Scientist: A single tryptophan sits in the site on our target, a bacterial MarR family transcriptional regulator, and the binder is an antibody Fv.

The target sequence is: MRRQPRDLAEIMRDEMVMRDRILKLLDAAPRTVPELAEAMGYPAEEVMYWVMAMRRYGLIAETGKPDGDGYFKYTRAKETHT

The starting design is: VH: QVQLKESGPGLVQPSQTLSLTCTVSGFSLTSHGVNWVRQATGRGLEWMGGVGSGGNTNYNSALKSRLTITRDTSKSQVFLKMHSLQSEDTATYYCARESSSGGFGFLVMGAWGQGTTVTVSS VL: DIQMTQSPASLSASLGETVTIECRASEDIVGILAWYQQKPGKSPQLLIYNAKDLETGVPSRFSGSGSGTQYSLKINSLQSEDVASYFCQHYFIIPFTFGGGTKLELK

Predicted starting complex, target first:
């Protein structure tokens, strides 16, 4: 659908830009996937992909209870001790 | 080649409704979103809103109460309708396609129409 | 809404000079910024996206830099065809607002 990236460096930079965008929006307030999608101007299914990946890698965490449609608000994950 | 062309009335009266059409070629409206941007004389550019490739619409909150953007993917057309025109709505109106540059989720305006000038006067 | 402030509002420079145009966002936009060129009587054209990446076909004498709230467009070795107005725009959060523009003239 959208133009595919041409090489690995482009893919990695696009991923960094999207990740930083979502984290910054979450720093302003906890948000659900539909709320992020509305703020960013993206379809919710595209934002869901990014949120689930970021949650899997521990960058964000669910908070509170899900809303009536089953969506959690997310926040930036707290740092972990190494 | 990617082309966008705005069409509509050049002169309208206050309180009337503006109807503009953006006719596109060289790409599918289901593959790239289209935005509307206007530029008043002596003012900067103002993003008005747009329709994404999936049909989601987004609006500038300052205009949302009187602005509707729709599309007909089979005709390769995007429409702008704006009610209750006032003199400050005098501007050149552009439609622009999101850029193909960058990867997944990139939404800047890479290809622009030539613009159509709309004057609001009595 | 995020306000974008450009400086200077106008600029005169000689052929071959390097010029820099500044753009400040009222909030951190994490590099989610584009630069546009609008030649007299023409539509805007995309130059730079994601603060630093050149759009296809844009001469390498154009470059973008910055992070956070401060961004710059640099034009090395100014050419006569670079006479235009330049606008920054963020696309971090709706609405996607533009700076007020910088008019570049030869002198």
């Amino acid at each position: 659908m959208r133009r595919q990236p041409r090489d690995l460096a482009e893919i990695m930079r696009d991923e960094m830009v999207m990740r930083d965008r979502i984290l910054k929006l979450l720093d302003a307030a906890p948000r659900t996937v539909p709320e992020l999608a509305e703020a960013m101007g993206y379809p919710a299914e595209e934002v869901m992909y990014w949120v689930m990946a970021m949650r899997r890698y521990g960058l964000i965490a669910e908070t509170g209870k899900p809303d009536g449609d089953g969506y959690f608000k997310y926040t930036r994950a707290k740092e972990t001790h190494t | 080649q990617v082309q966008l062309k705005e069409s509509g009335p050049g002169l309208v009266q206050p309180s009337q409704t503006l109807s503009l059409t953006c006719t596109v070629s060289g790409f599918s409206l289901t593959s790239h979103g289209v935005n509307w941007v206007r530029q008043a004389t002596g003012r900067g550019l103002e993003w008005m809103g747009g329709v994404g490739s999936g049909g989601n619409t987004n609006y500038n909150s300052a205009l949302k109460s009187r602005l509707t953007i729709t599309r007909d993917t089979s005709k390769s057309q995007v429409f702008l309708k704006m009610h209750s025109l006032q003199s400050e709505d005098t501007a050149t109106y552009y439609c622009a396609r999101e850029s193909s540059s960058g990867g997944f989720g990139f939404l800047v305006m890479g290809a622009w129409g030539q613009g159509t000038t709309v004057t609001v006067s009595s | 809404d995020i306000q974008m402030t450009q400086s200077p509002a106008s600029l005169s420079a000689s052929l071959g000079e390097t010029v820099t145009i500044e753009c400040r966002a009222s909030e951190d936009i994490v590099g989610i910024l584009a630069w546009y060129q609008q030649k007299p009587g023409k539509s805007p054209q995309l130059l730079i996206y994601n603060a630093k990446d050149l759009e296809t076909g844009v001469p390498s004498r154009f470059s973008g830099s910055g992070s956070g709230t401060q961004y710059s467009l640099k034009i090395n070795s100014l050419q006569s065809e670079d006479v235009a107005s330049y606008f920054c725009q963020h696309y971090f959060i709706i609405p996607f607002t533009f700076g007020g523009g910088t008019k570049l003239e030869l002198k």

How do the two meet?

Colleague: With each chain numbered sequentially, heavy Phe104 in CDR-H3 rests against target Trp50. CDR-H2 lies along the target's Gly41 to Pro43 loop, and the light chain covers helical target residues from Arg13 to Leu25. All structures and binding outcomes here are a model's computed judgments, not measurements.

Scientist: Would a mutant with heavy S100T, heavy G103A and light F92L bind less well than the start?

Colleague: Yes, it is predicted to bind less well. Originally, the backbones of heavy Ser100 and Gly103 hydrogen-bond to target Arg3 and Asp14, while light Phe92 in CDR-L3 covers target Arg21, Lys24 and Leu25. Leucine may cover that patch poorly, but the mutant has no reliable placement to show this.

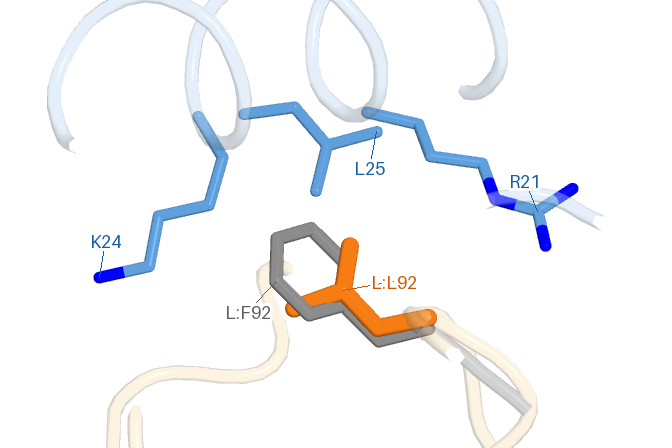
Light F92L is shown by target Arg21, Lys24 and Leu25, with the old side chain gray, the new one orange and target residues blue. Here and below, any dashes link polar atoms that lie close in one sampled model; the discussion ignores those that don't recur across predictions.

Scientist: Are heavy N58M, light D53I and light F92I favorable for binding?

Colleague: No, the prediction is strongly unfavorable. In the incumbent, our best design so far, heavy Asn58 meets target Gly41 and light Asp53 forms a salt bridge with target Arg13. The isoleucines remove that charge and the ring of light Phe92. Either loss could matter, though the new contacts are uncertain.

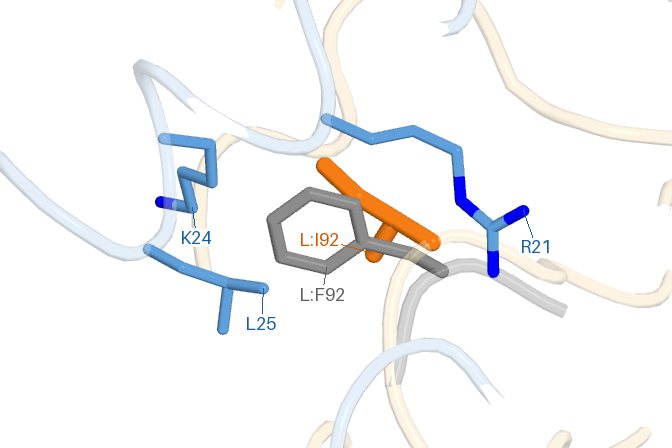
Light F92I appears beside target Arg21, Lys24 and Leu25.

Scientist: Do heavy G105A and light D28R strengthen the hold on the target?

Colleague: No, predicted binding gets much weaker, and the complex is poorly defined. Heavy Gly105 normally makes a backbone hydrogen bond to target Tyr42, and light Asp28 in CDR-L1 makes a salt bridge with target Lys24. Arginine would plausibly turn that attraction into repulsion.

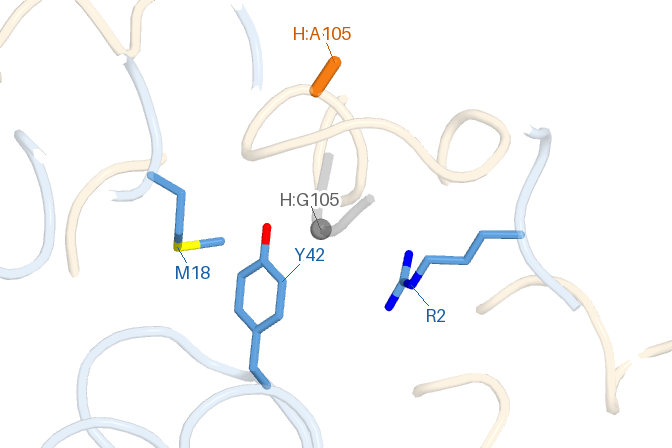
Heavy G105A is laid onto the earlier pose, near target Arg2, Met18 and Tyr42.

Scientist: Is the mutant with light D28Y, I93F and F96L predicted to improve on the incumbent?

Colleague: No, it is a large step backward. Light Ile93 fits against target Leu25 and Ala39 in the incumbent, while light Phe96 grazes target Arg21 and Met40. Reshaping both while removing the acid facing target Lys24 leaves no dependable pose, so I cannot divide the blame.

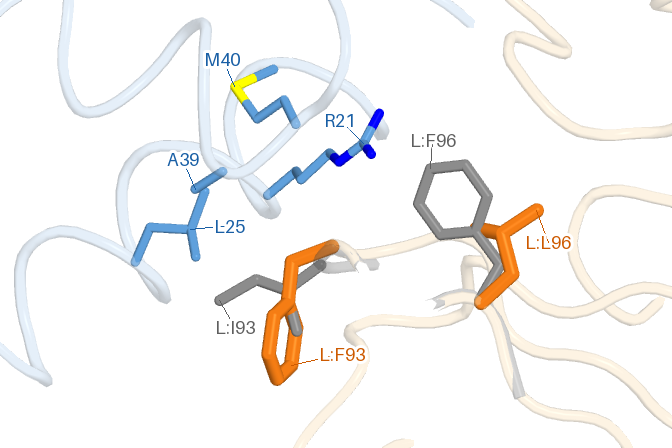
Light I93F and F96L are overlaid on the earlier pose, with target Arg21, Leu25, Ala39 and Met40.

Scientist: Would heavy N58P with heavy G103S bind less well?

Colleague: No, it is expected to bind better, and it becomes the incumbent. Heavy Pro58 lies against target Gly41 as the asparagine does. Heavy Ser103 hydrogen-bonds to target Asp14, where glycine offers only its backbone. A hydroxyl suits a carboxylate, and proline may steady CDR-H2, but neither effect is isolated.

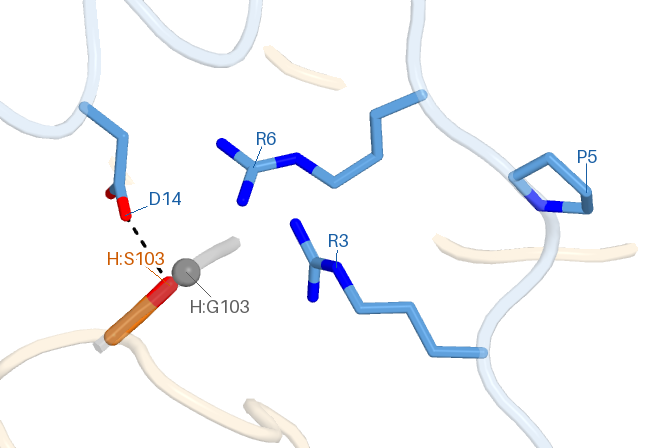
Heavy G103S is shown with target Arg3, Pro5, Arg6 and Asp14.

Scientist: Is it favorable to add heavy H32Y, heavy G102R and light D28Y?

Colleague: No, it is computed to be very unfavorable. Heavy His32 and Gly102 have no steady target contacts to lose, whereas light Asp28 has its salt bridge to target Lys24. That makes the acid's removal a suspect, although the mutant cannot be placed with confidence.

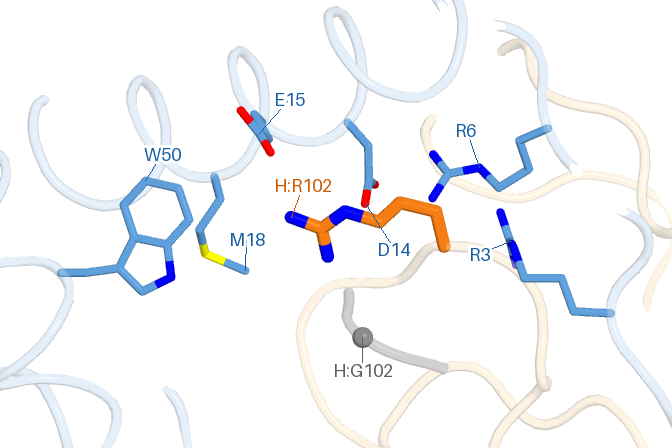
Heavy G102R is set on the earlier pose among target Arg3, Arg6, Asp14, Glu15, Met18 and Trp50.

Scientist: Do heavy S53A, G102R and F104L tighten binding?

Colleague: No, modelled binding stays roughly where it is, so the incumbent remains. Heavy Phe104 nestles against target Met18, Tyr42 and Trp50, while leucine only brushes target Asp14 and Tyr42. Heavy Arg102 just reaches target Glu46, and heavy position 53 stays out of steady contact. The contacts do not explain why losing the ring costs so little.

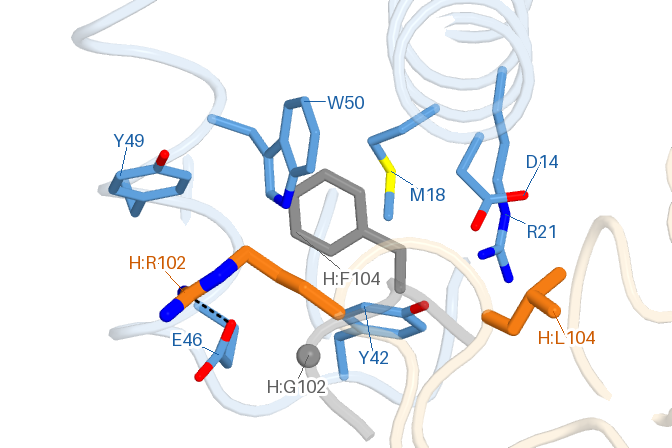
Heavy F104L and G102R appear with target residues including Asp14, Met18, Tyr42, Glu46 and Trp50.

Scientist: Are heavy N56H, F104Y and G105I a predicted improvement?

Colleague: Yes, and all three carry forward. Heavy His56 trades a hydrogen bond to the target Gly41 backbone for contact with target Tyr42, keeping Pro43. Heavy Tyr104 lies against target Asp14, Met18 and Trp50 and retains the backbone bond to Tyr42; a ring with a polar tip may suit that mixed surface. Heavy Ile105 loses glycine's bond to target Tyr42 and only skims it. Heavy Lys64 also gains a salt bridge to target Glu38, so the credit belongs to the set.

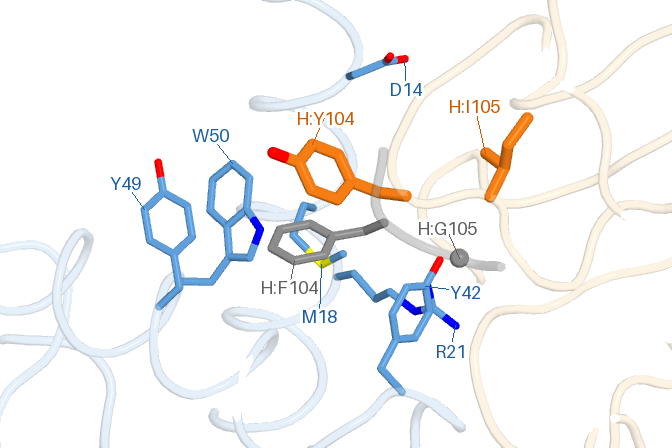
Heavy F104Y and G105I are shown with target Asp14, Met18, Arg21, Tyr42, Tyr49 and Trp50.

Scientist: Would heavy H56N, G102R and Y104L bind less well than this incumbent?

Colleague: Yes, less well in the prediction. Heavy Asn56 regains its bond to target Gly41, but heavy Leu104 loses the ring's packing and heavy Arg102 finds no steady partner. The binder shifts, separating heavy Lys64 from target Glu38 and heavy Ser103 from target Asp14. Since the earlier mutant tolerates this leucine, its cost may depend on its neighbors.

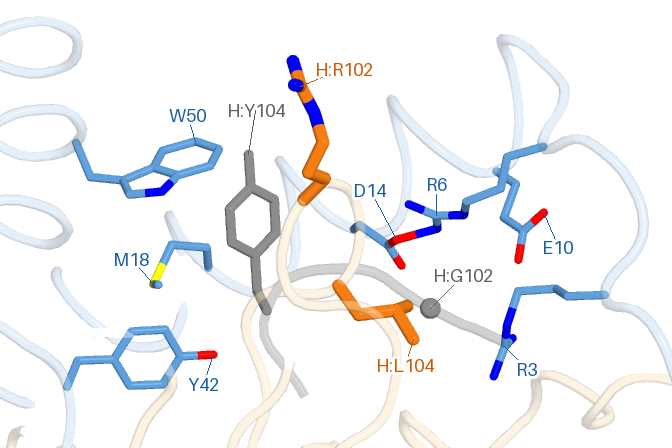
Heavy Y104L and G102R appear near target residues including Glu10, Asp14, Met18, Tyr42 and Trp50.

Scientist: Are heavy P58S, heavy L107A and light D28F favorable mutations?

Colleague: No, expected binding falls sharply, with no trustworthy pose. In the incumbent, heavy Pro58 rests on target Gly41 and heavy Leu107 lightly touches target Met40 and Gly41. Smaller side chains may loosen that fit, and phenylalanine cannot replace the salt bridge to target Lys24.

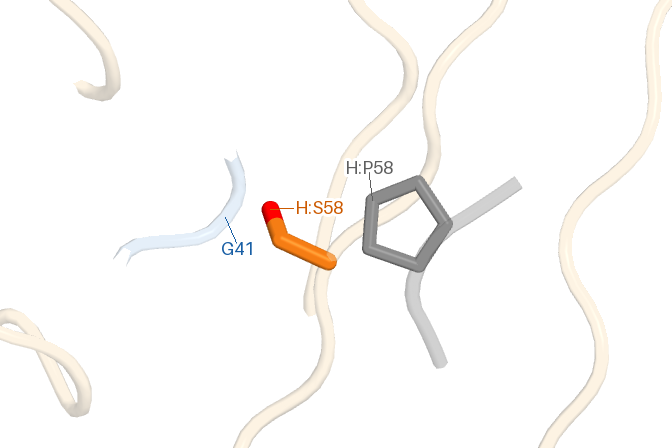
Heavy P58S is shown beside target Gly41.

Scientist: Do heavy S53D, heavy Y104Q and light I93W strengthen the grip?

Colleague: No, it is predicted to weaken greatly. Heavy Asp53 picks up target Met1, but heavy Gln104 leaves the target Trp50 patch and merely grazes target Arg3. Light Trp93 keeps target Leu25 but loses Ala39, and heavy Ser103 loses its backbone bond to target Asp14. New contacts at the target's N-terminus seem a poor exchange.

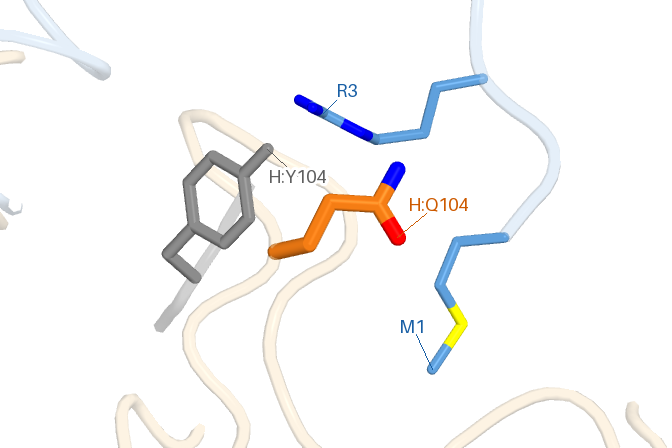
Heavy Y104Q is shown by target Met1 and Arg3, with the old binder laid onto the new pose.

Scientist: Do heavy E98Y, heavy L107Y and light Y49D improve on the incumbent?

Colleague: No, they are a large computed setback. Heavy Tyr107 engages target Gly41 and Tyr42 more closely than leucine does, and heavy position 98 still has no steady contact. Light framework position 49 swaps a faint touch on target Glu10 for one on Arg13. The cost may lie elsewhere: heavy Ser103 loses its backbone bond to target Asp14, and light Asn50 leaves target Val17.

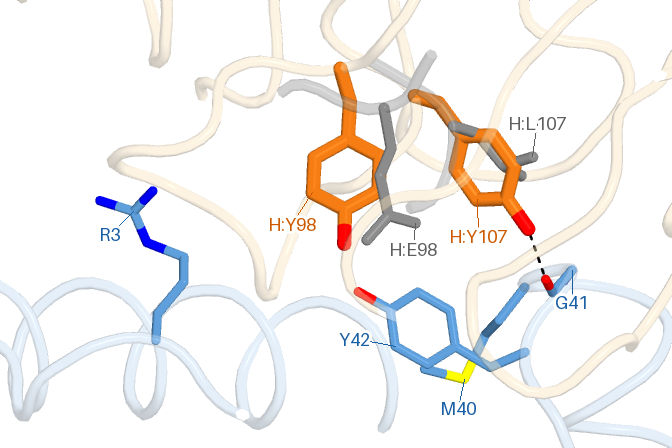
Heavy L107Y and E98Y appear with target Arg3, Met40, Gly41 and Tyr42.

Scientist: Would heavy G102R with light D28Y bind less well?

Colleague: Yes, far less well, as modelled. Heavy Arg102 gains packing on target Arg6 and a salt bridge to Glu10, but light Tyr28 gives up target Lys24 and only brushes Asp20. The binder shifts, with light Val30 leaving target Lys24 and heavy Ser103 leaving target Asp14. Light Glu27 takes over the bridge to target Lys24, which apparently does not compensate.

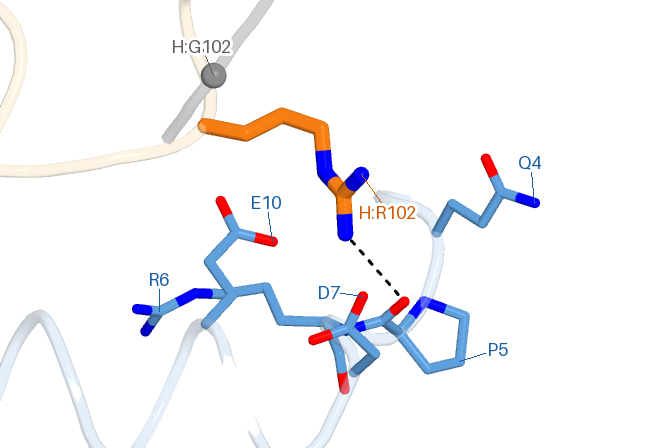
Heavy G102R is shown by target Gln4, Pro5, Arg6, Asp7 and Glu10, with the old binder overlaid on the new pose.

Scientist: Is the combination of heavy E98D, heavy S99L and light I93L favorable?

Colleague: No, it is predicted to be markedly unfavorable. Heavy Leu99 gains target Arg13, heavy Asp98 remains without a steady partner, and light Leu93 keeps target Leu25 but loses Ala39. In the shifted pose, heavy Ser103 and Tyr104 lose target Asp14 and Trp50, respectively, which may outweigh the new contact.

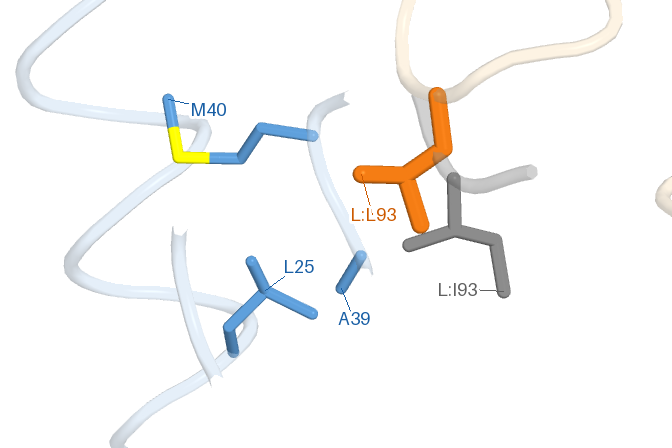
Light I93L appears beside target Leu25, Ala39 and Met40.

Scientist: Do heavy H56N, P58K and S103V strengthen binding?

Colleague: Yes, predicted binding strengthens, and this mutant becomes the incumbent. Heavy Lys58 keeps the packing on target Gly41 and adds a hydrogen bond to its backbone, which proline cannot donate. Heavy Asn56 retains only target Pro43, and heavy Val103 leaves target Asp14 to graze Glu46.

The pose shifts, bringing heavy Ile105 and Leu107 onto target Tyr42 and heavy Phe106 onto target Asp14. This packing may repay the loss of the heavy Lys64 salt bridge and the backbone bonds from heavy Tyr104 and light Phe92.

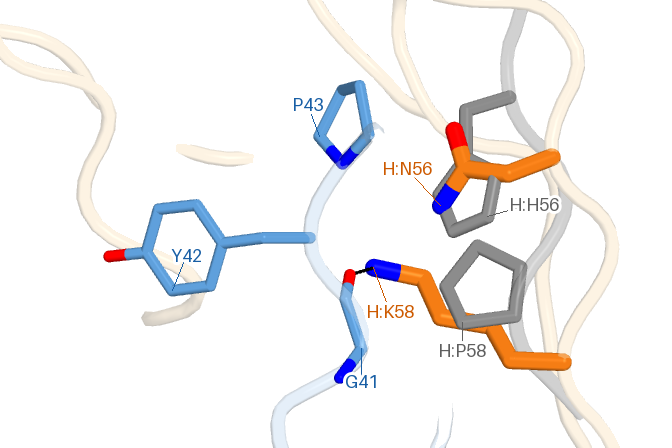
Heavy H56N and P58K are shown along target Gly41, Tyr42 and Pro43.

Scientist: Are heavy F27I, heavy N56T and light I32D predicted to be an improvement?

Colleague: No, they are far worse, with no convincing placement. In the incumbent, heavy Phe27 has no steady target contact, heavy Asn56 meets target Pro43, and light Ile32 rests on target Val17 and Arg21. Burying an aspartate against valine could be costly, even with arginine nearby.

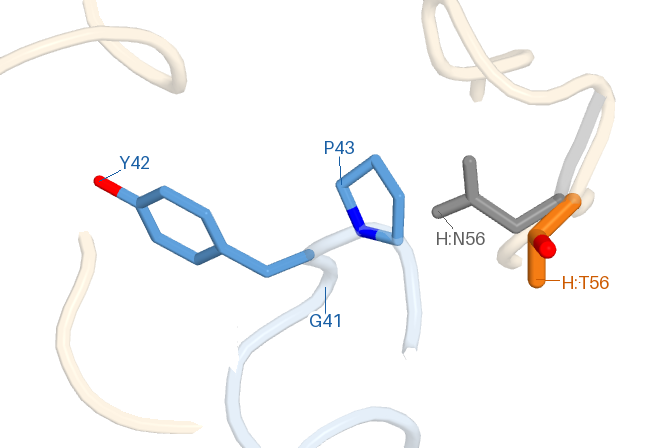
Heavy N56T is laid onto the earlier pose beside target Gly41, Tyr42 and Pro43.

Scientist: Which design is best overall?

Colleague: The one that differs from the start by heavy N58K, G103V, F104Y and G105I, with its light chain unchanged. It is predicted to bind far better than the start, with moderate confidence in the interface.

Its sequence is: VH: QVQLKESGPGLVQPSQTLSLTCTVSGFSLTSHGVNWVRQATGRGLEWMGGVGSGGNTKYNSALKSRLTITRDTSKSQVFLKMHSLQSEDTATYYCARESSSGVYIFLVMGAWGQGTTVTVSS VL: DIQMTQSPASLSASLGETVTIECRASEDIVGILAWYQQKPGKSPQLLIYNAKDLETGVPSRFSGSGSGTQYSLKINSLQSEDVASYFCQHYFIIPFTFGGGTKLELK

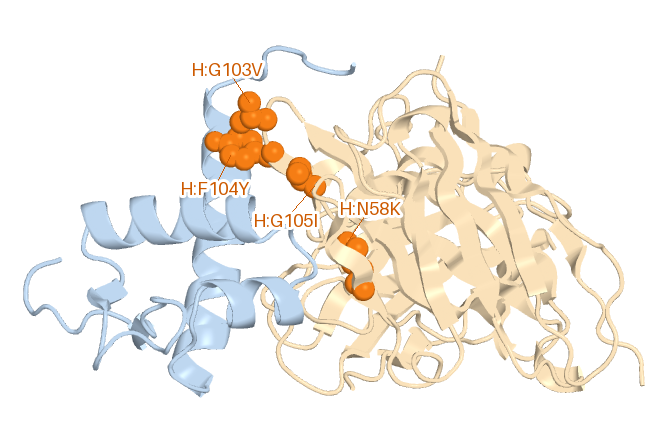
The whole final complex shows the target in pale blue, the binder in pale orange and side chains that differ from the start as orange spheres.

Scientist: So what does this target want from a binder?

Colleague: On the light chain, the predictions favor acids at 28 and 53, facing target Lys24 and Arg13. Nearby they favor hydrophobic cover: light Val30 on target Lys24, light Ile32 on target Val17 and Arg21, and light Phe92 and Ile93 around target Leu25.

On the heavy chain, they favor an aromatic at 104, where the final tyrosine meets target Ile11 and Trp50 and hydrogen-bonds to target Glu15. They also favor a hydrogen-bond donor at heavy 58 for the target Gly41 backbone, and aliphatic side chains at heavy 105 and 107 against target Tyr42.

They discourage replacing light Asp28, Phe92 or Ile93, since every mutant that does so fares worse, and trading established contacts for ones at the target's N-terminus. Because the mutations always come in groups, each preference remains an inference.